How do you grip a surface where exposed aromatic and aliphatic side chains sit among charges and backbone groups that need hydrogen-bond partners? That was the problem at this site on a DUF4174 domain-containing protein from a Rhodobacterales bacterium.

Target sequence: MLNILLITLILFGSSYDQSYGFEKKMNKIDLETYKWTKRLLVINLKSKDKEKLSYINNWLFANKCKIEDRNINIVFFKDFKNKKYKEPPFLKDFGFWLIGYDGEVKSFSLEEKFVNKIFYLIDQMPIRQQEMLMYKKKC

The starting design was a 66-residue minibinder with three helices: QTRRRRRLRRRMLRAYRRIRRKERKSGKPISRPEVLRIIFKELMKEARRRNGPSGPEELANIASLF

This is the structural model for those sequences.
């Protein structure tokens, strides 16, 4: 199945409904709605980079429970270029960004192996430690 | 820096206990977004009380918790 659109829909859990909301949302990249609601892993890759795409897809499949347990939403872009939008200020080029509950960039990398570090990075946050006391572990 | 971090963590724990009391009193769990906002507001309130209007440095200290 080579429909990247279908894969993107599966990979963007709760954001799936917003990704296809009438072009209007694509002209205004609205990550603000996730503030205080979800952590974000924002990804921007070249659509021709099959190795990175495959790596991320395999990682998403293998880590679904850990992603859900840490309340992470995946926001995936392909070939996004800074044009006329007021996109998030950090999204200037390709890369991988961990965004905290306050909407701020907590860590950034150019390399796909970054995704292997985000669980450790999140678990070091004091608010994550409070979450583990308040909510039942899912994995 | 250690005293400031310790103080902020204690304030988070106070907010957490207040949330638990509110849940027990109402019988209903409080949503995660509301919990996060309560904790954030409590930290901002403490910072304002001690230092006046929050400056960039204090906002960065609070942001580092989230």

All structures and binding effects here were computed, and none was measured. Changed residues always belong to the binder, and the partners they touch belong to the target. The starting design served as the initial working design.

Trial 1 combined Ser31Arg, Leu36Glu and Ser64Arg. Leu36, on helix 2, had rested against the target's Trp36, Tyr101 and Ile127, while the serines grazed Tyr135 and Pro126, respectively. The variant was predicted to bind far less strongly. No reliable pose emerged, plausibly because a carboxylate suits that nonpolar cluster poorly.

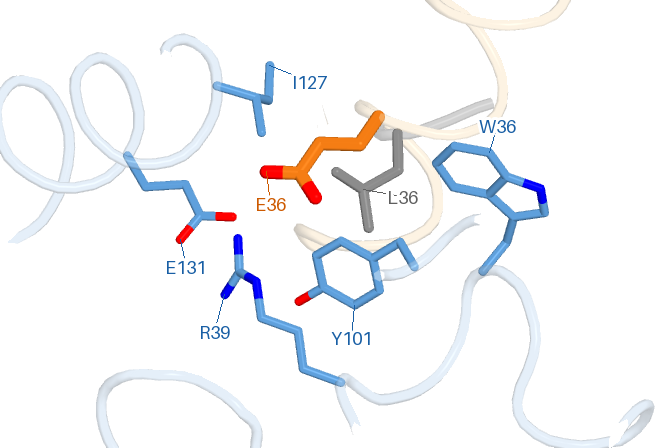
Leu36Glu near the target's Trp36, Tyr101 and Ile127, with the old side chain gray, the new one orange and target residues blue. Each close-up shows one of several predicted models, with close polar atoms joined by dashes; a bond that most other predictions lack is treated as absent in the text.

Trial 2 made Arg20Tyr, Arg32Gly and Leu65Ala. Arg20 had hydrogen-bonded to Met134's backbone, and Arg32 had touched Asn71 and Tyr135 while salt-bridging Glu131. Leu65, on helix 3, lay against Pro126 and shared a backbone hydrogen bond with Ile127. I'd call this set a heavy loser for predicted binding. Ala65 kept those contacts, but the pose shifted and positions 20, 32 and 35 disengaged, suggesting that lost arginine anchoring contributed.

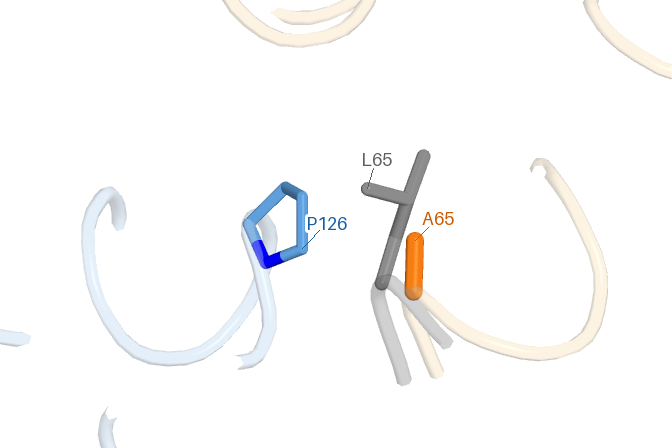
Leu65Ala beside the target's Pro126.

Trial 3 tested Ile19Gly, at a helix 1 residue that brushed Met134. With it, the prediction showed looser binding. The glycine made no lasting contact, although binder Pro33 reached target Trp36. Glycine's flexibility may have weakened the helix.

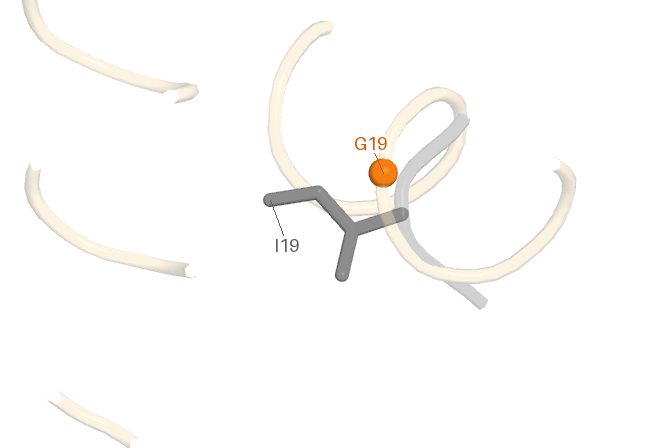
Ile19Gly, with no target residue close enough to draw.

Trial 4 brought Met12Leu, Arg37Phe and Ala63Asp. Met12 had covered Pro126, Ile127 and Gln130, Arg37 leaned on Trp36, and Ala63's backbone hydrogen-bonded to Lys106. What these produced was much weaker predicted binding. Without a trustworthy pose, I couldn't separate their effects.

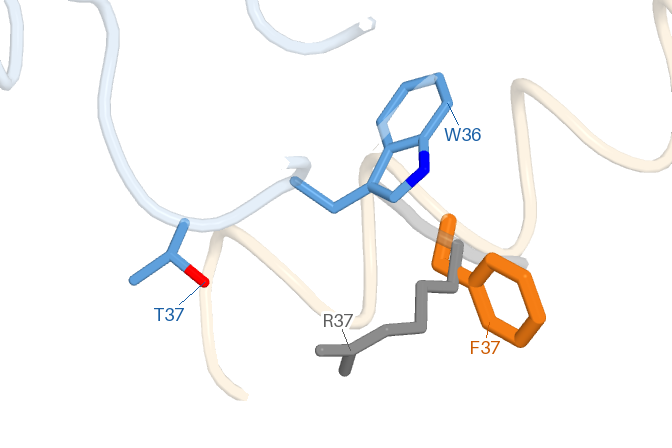
Arg37Phe near the target's Trp36 and Thr37, overlaid on the earlier pose.

Trial 5 joined Tyr16Asn, Leu36Ile and Arg37Lys. Tyr16 had contacted Leu133 and Met134, Leu36 the nonpolar cluster, and Arg37 Trp36. These substitutions sharply reduced predicted affinity. Lys37 still met Trp36, but Asn16 only skimmed the target, Ile36 and Met12 lost Ile127, and Arg32's salt bridge disappeared. Ile19's new contact with Met134 apparently couldn't compensate.

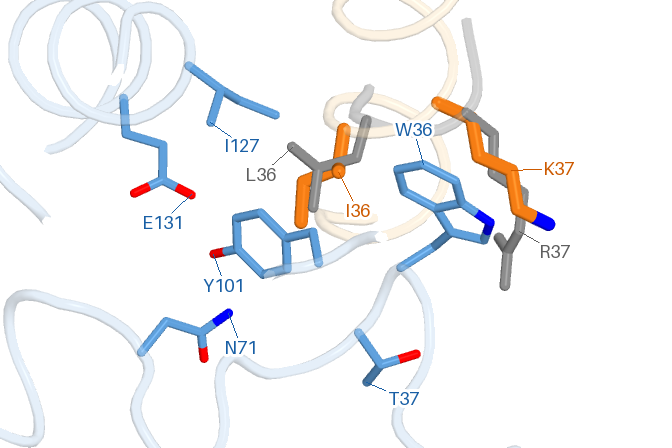
Leu36Ile and Arg37Lys near the target's Trp36, Thr37, Tyr101 and Ile127.

Trial 6 was Phe66Tyr alone. This terminal residue had nestled against Trp36, Tyr101 and Ile127, with a backbone-to-backbone hydrogen bond to Tyr101. The variant was expected to bind much less strongly. Tyrosine retained the packing but lost that bond, so accommodating its hydroxyl may have displaced the main chain.

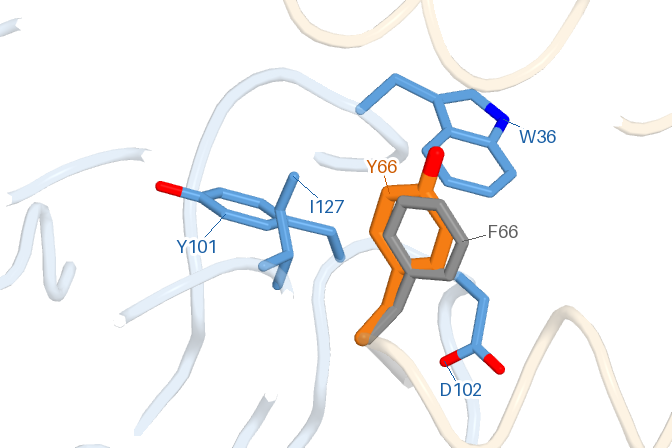
Phe66Tyr among the target's Trp36, Tyr101, Asp102 and Ile127.

Trial 7 paired Ile30Leu, at a loop residue grazing Tyr135, with Phe66Trp, in the terminal position bonded to Tyr101. I'd call the pair a big loser for modelled binding. Trp66 additionally reached Asp102 but lacked the backbone bond, while Leu30 and Arg37 fell out of contact. Again, a larger ring seemed to disturb the terminus.

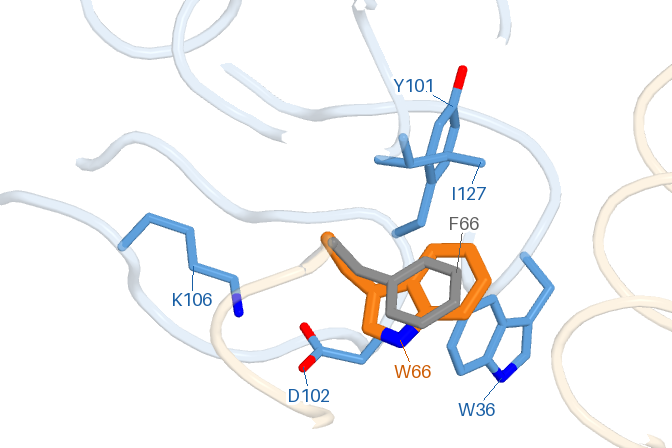
Phe66Trp near the target's Trp36, Tyr101, Asp102 and Ile127.

Trial 8 made Leu36Ile and Phe40Trp, both at helix 2 residues touching target Trp36, with Leu36 also spanning Tyr101 and Ile127. Introducing them gave looser computed binding. Trp40 kept its partner, but Ile36 again missed Ile127. Branching closer to the backbone may have limited its reach.

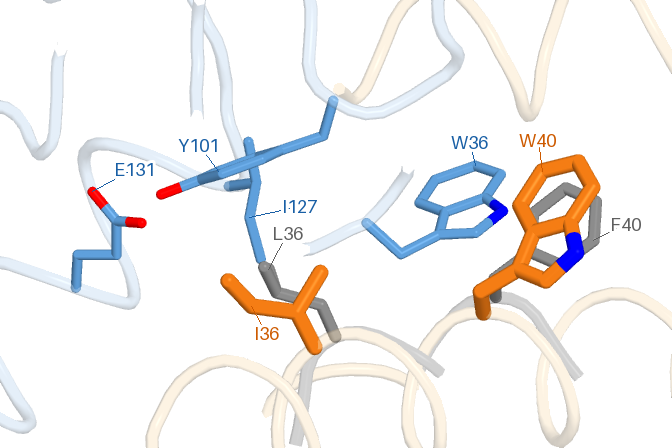
Leu36Ile and Phe40Trp near the target's Trp36, Tyr101 and Ile127.

Trial 9 combined Pro33His and Leu65Lys, where proline had touched Thr37 and leucine had met Pro126 and Ile127. The result was far weaker predicted binding. No dependable pose was found, though a charge beside Pro126's nonpolar ring was one suspect.

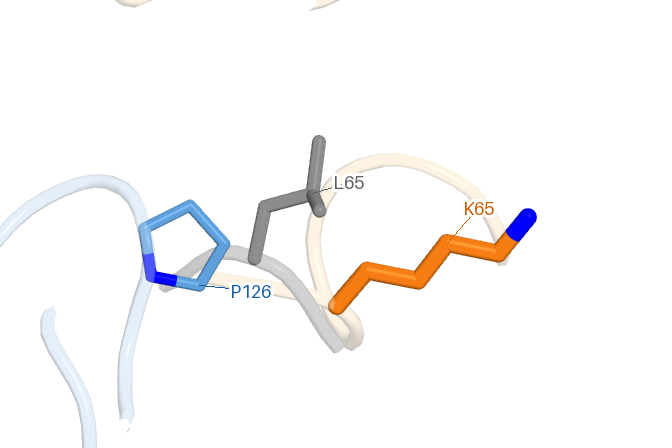
Leu65Lys beside the target's Pro126.

Trial 10 introduced Met12Tyr, Arg20Phe and Arg32Ile, replacing the methionine over Pro126 and Ile127 and the arginines bonded to Met134 and Glu131. Together they greatly reduced predicted affinity. The binder's placement was uncertain, but neither phenylalanine nor isoleucine could have supplied the arginines' polar bonds.

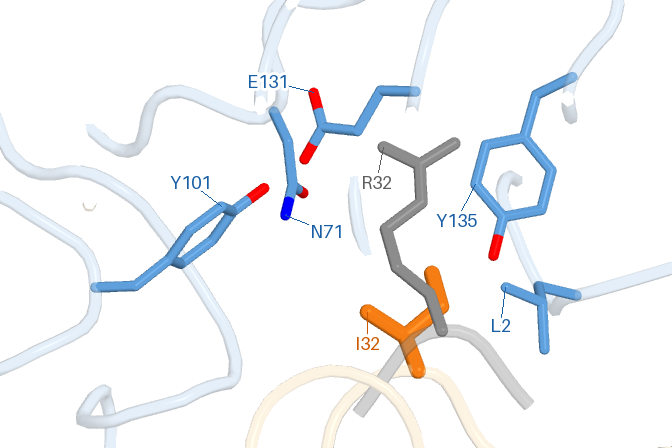
Arg32Ile near the target's Asn71, Glu131 and Tyr135.

Trial 11 tried Met12Ile, Arg32Lys and Ala63Leu, whose original residues had engaged the Pro126 region, Glu131 and Lys106, respectively. This variant was predicted to bind far less strongly. It yielded no convincing pose, so I could only conclude that keeping position 32 positive was insufficient in this combination.

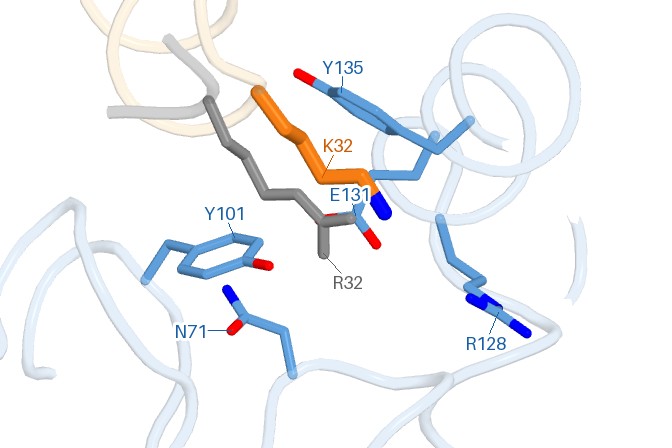
Arg32Lys near the target's Asn71, Glu131 and Tyr135, overlaid on the earlier pose.

Trial 12 made Met12Tyr, Val35Ile and Leu65Trp. Met12 and Leu65 had both met Pro126 and Ile127, and Val35 touched Met134. I'd call the set roughly neutral for predicted binding. The pose shifted: Trp65 preserved leucine's contacts, Tyr12 lost Pro126, and Ile35 disengaged. Elsewhere, gains by Pro33 and Phe40 may have offset losses by Arg32, Leu36 and Phe66. None of the changes so far was carried forward.

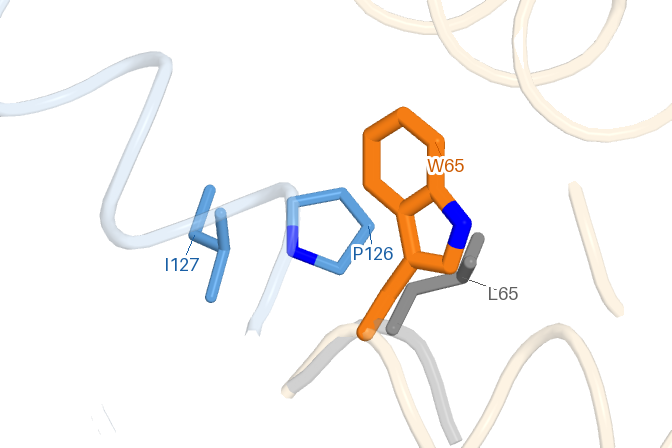
Leu65Trp beside the target's Pro126 and Ile127.

Trial 13 paired Arg11Leu, at a helix 1 position without a persistent partner, with Phe40Tyr, whose original ring lay against Trp36. With these, the model showed tighter binding, and the variant became the working design. Tyr40 still touched Trp36 and Leu11 stayed clear, so their contacts didn't explain the gain. Removing a charge from the arginine-rich helix might have helped.

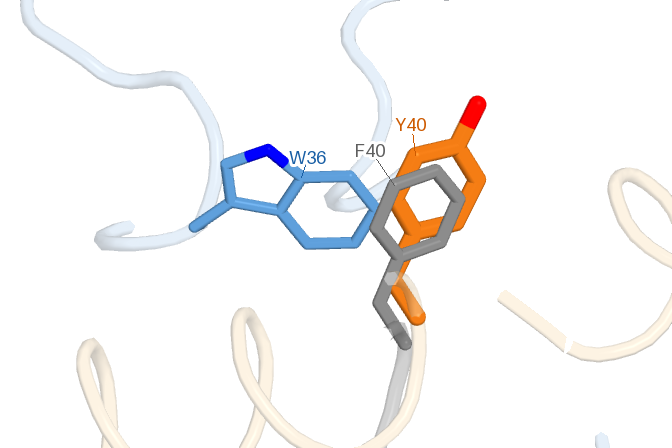
Phe40Tyr beside the target's Trp36.

Trial 14 added Met12Gln, Arg20Ile and Ile39Tyr. In the new working design, Met12 covered Pro126 and Ile127, Arg20 touched Met134, and Ile39 brushed Ile127. What the trio produced was much weaker modelled binding, so it was dropped. Gln12 hydrogen-bonded to Gln129 and Pro126's backbone, and Tyr39 settled against Ile127, but Ile20, Arg9 and Arg37 lost their partners. Exposed hydrogen bonds compete with water and may have poorly replaced methionine's packing.

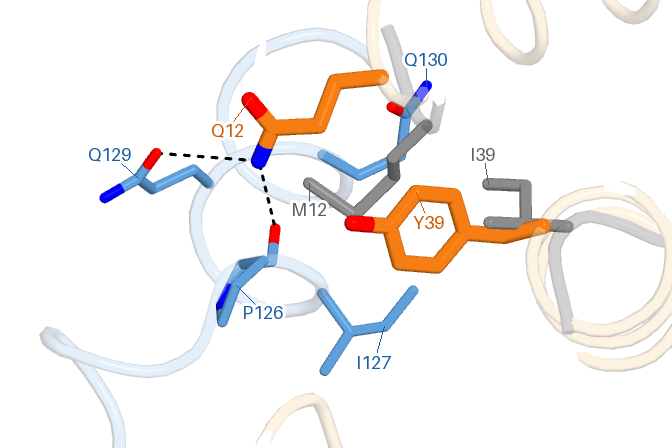
Met12Gln and Ile39Tyr near the target's Pro126, Ile127, Gln129 and Gln130.

Trial 15 combined Arg9His, Leu13Trp and Phe66Trp. Arg9 had leaned on Pro126, Leu13 skimmed Gln130, and Phe66 held its backbone bond to Tyr101. The substitutions strongly reduced predicted affinity and were discarded. Trp13 reached Leu133, but His9 made only glancing contact. Trp66 once more lacked the Tyr101 bond, a likely contributor.

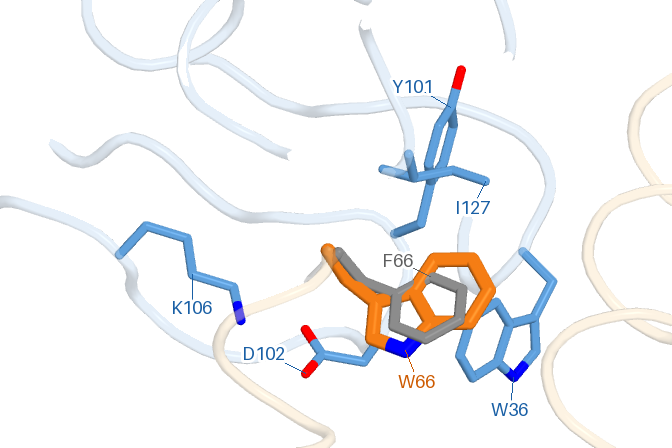
Phe66Trp among the target's Trp36, Tyr101, Asp102 and Ile127.

Trial 16 was Leu65Ile alone, at the residue touching Pro126 and backbone-bonded to Ile127. The variant was predicted to bind more strongly, and it became the working design. Ile65 kept both interactions, while Arg32 gained packing against Glu131 and Phe66 against Asp102. Isoleucine's branching may have seated the terminus better.

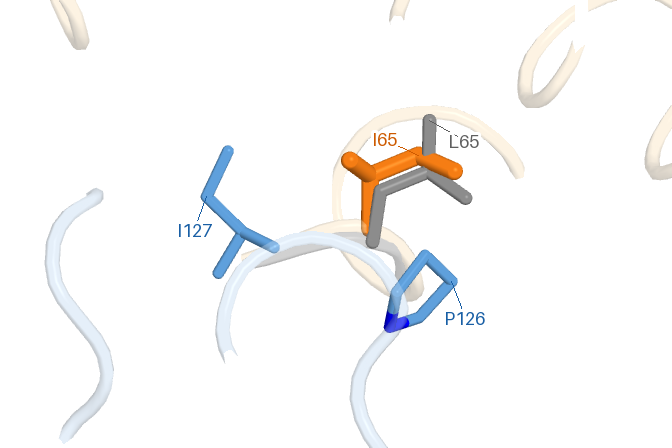
Leu65Ile beside the target's Pro126 and Ile127.

Trial 17 made Tyr16Leu, Pro33Ser and Val35Ile. By then Tyr16 contacted Ile127, Gln130 and Met134, Pro33 touched Trp36 and Thr37, and Val35 grazed Tyr135. I'd call this set a winner for predicted binding, and it was kept. Leu16 retained Gln130 and Met134, Ile35 brushed Met134 and Tyr135, and Ser33 hydrogen-bonded to Trp36's backbone. That bond plausibly helped, though no change was isolated.

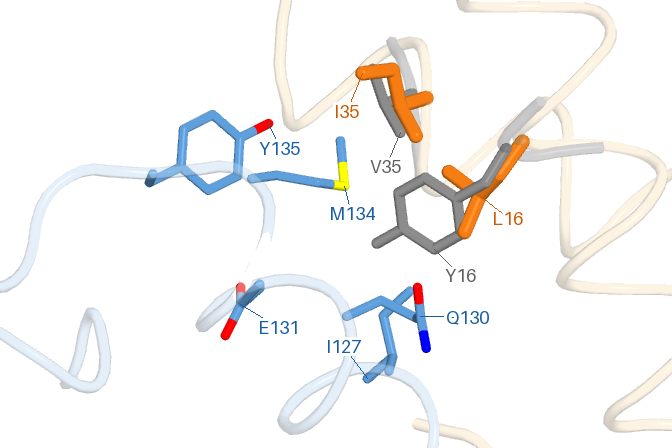
Tyr16Leu and Val35Ile near the target's Gln130, Met134 and Tyr135.

That variant was the best overall, with a confidently modelled interface and far stronger predicted binding than the start. It carried Arg11Leu, Tyr16Leu, Pro33Ser, Val35Ile, Phe40Tyr and Leu65Ile.

Final sequence: QTRRRRRLRRLMLRALRRIRRKERKSGKPISRSEILRIIYKELMKEARRRNGPSGPEELANIASIF

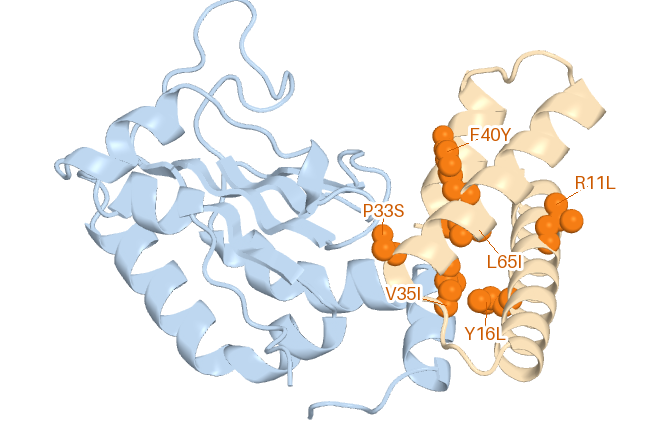
The final complex, with the target pale blue, the binder pale orange and changed side chains as orange spheres.

The predictions favored binder Leu36 and Phe66 against the target's Trp36, Tyr101 and Ile127, with Ile65 beside Pro126 and backbone hydrogen bonds from binder positions 63, 65 and 66 to Lys106, Ile127 and Tyr101. Around that core, they favored nonpolar Met12 and Leu16 along the target's Pro126 to Met134 stretch, Arg20 by Met134, and Arg32 paired with Glu131. Target Trp36 was best served by Tyr40 and Arg37 against it and a small hydrogen-bonding residue, Ser33, at its backbone.

They argued most directly against tyrosine at binder position 66 and glycine at 19. With less certainty, because the changes came in groups, they also disfavored tryptophan at 66, isoleucine at 36, charges at 36 or 65, polar replacements at 12 or 16, and giving up Arg20 or Arg32.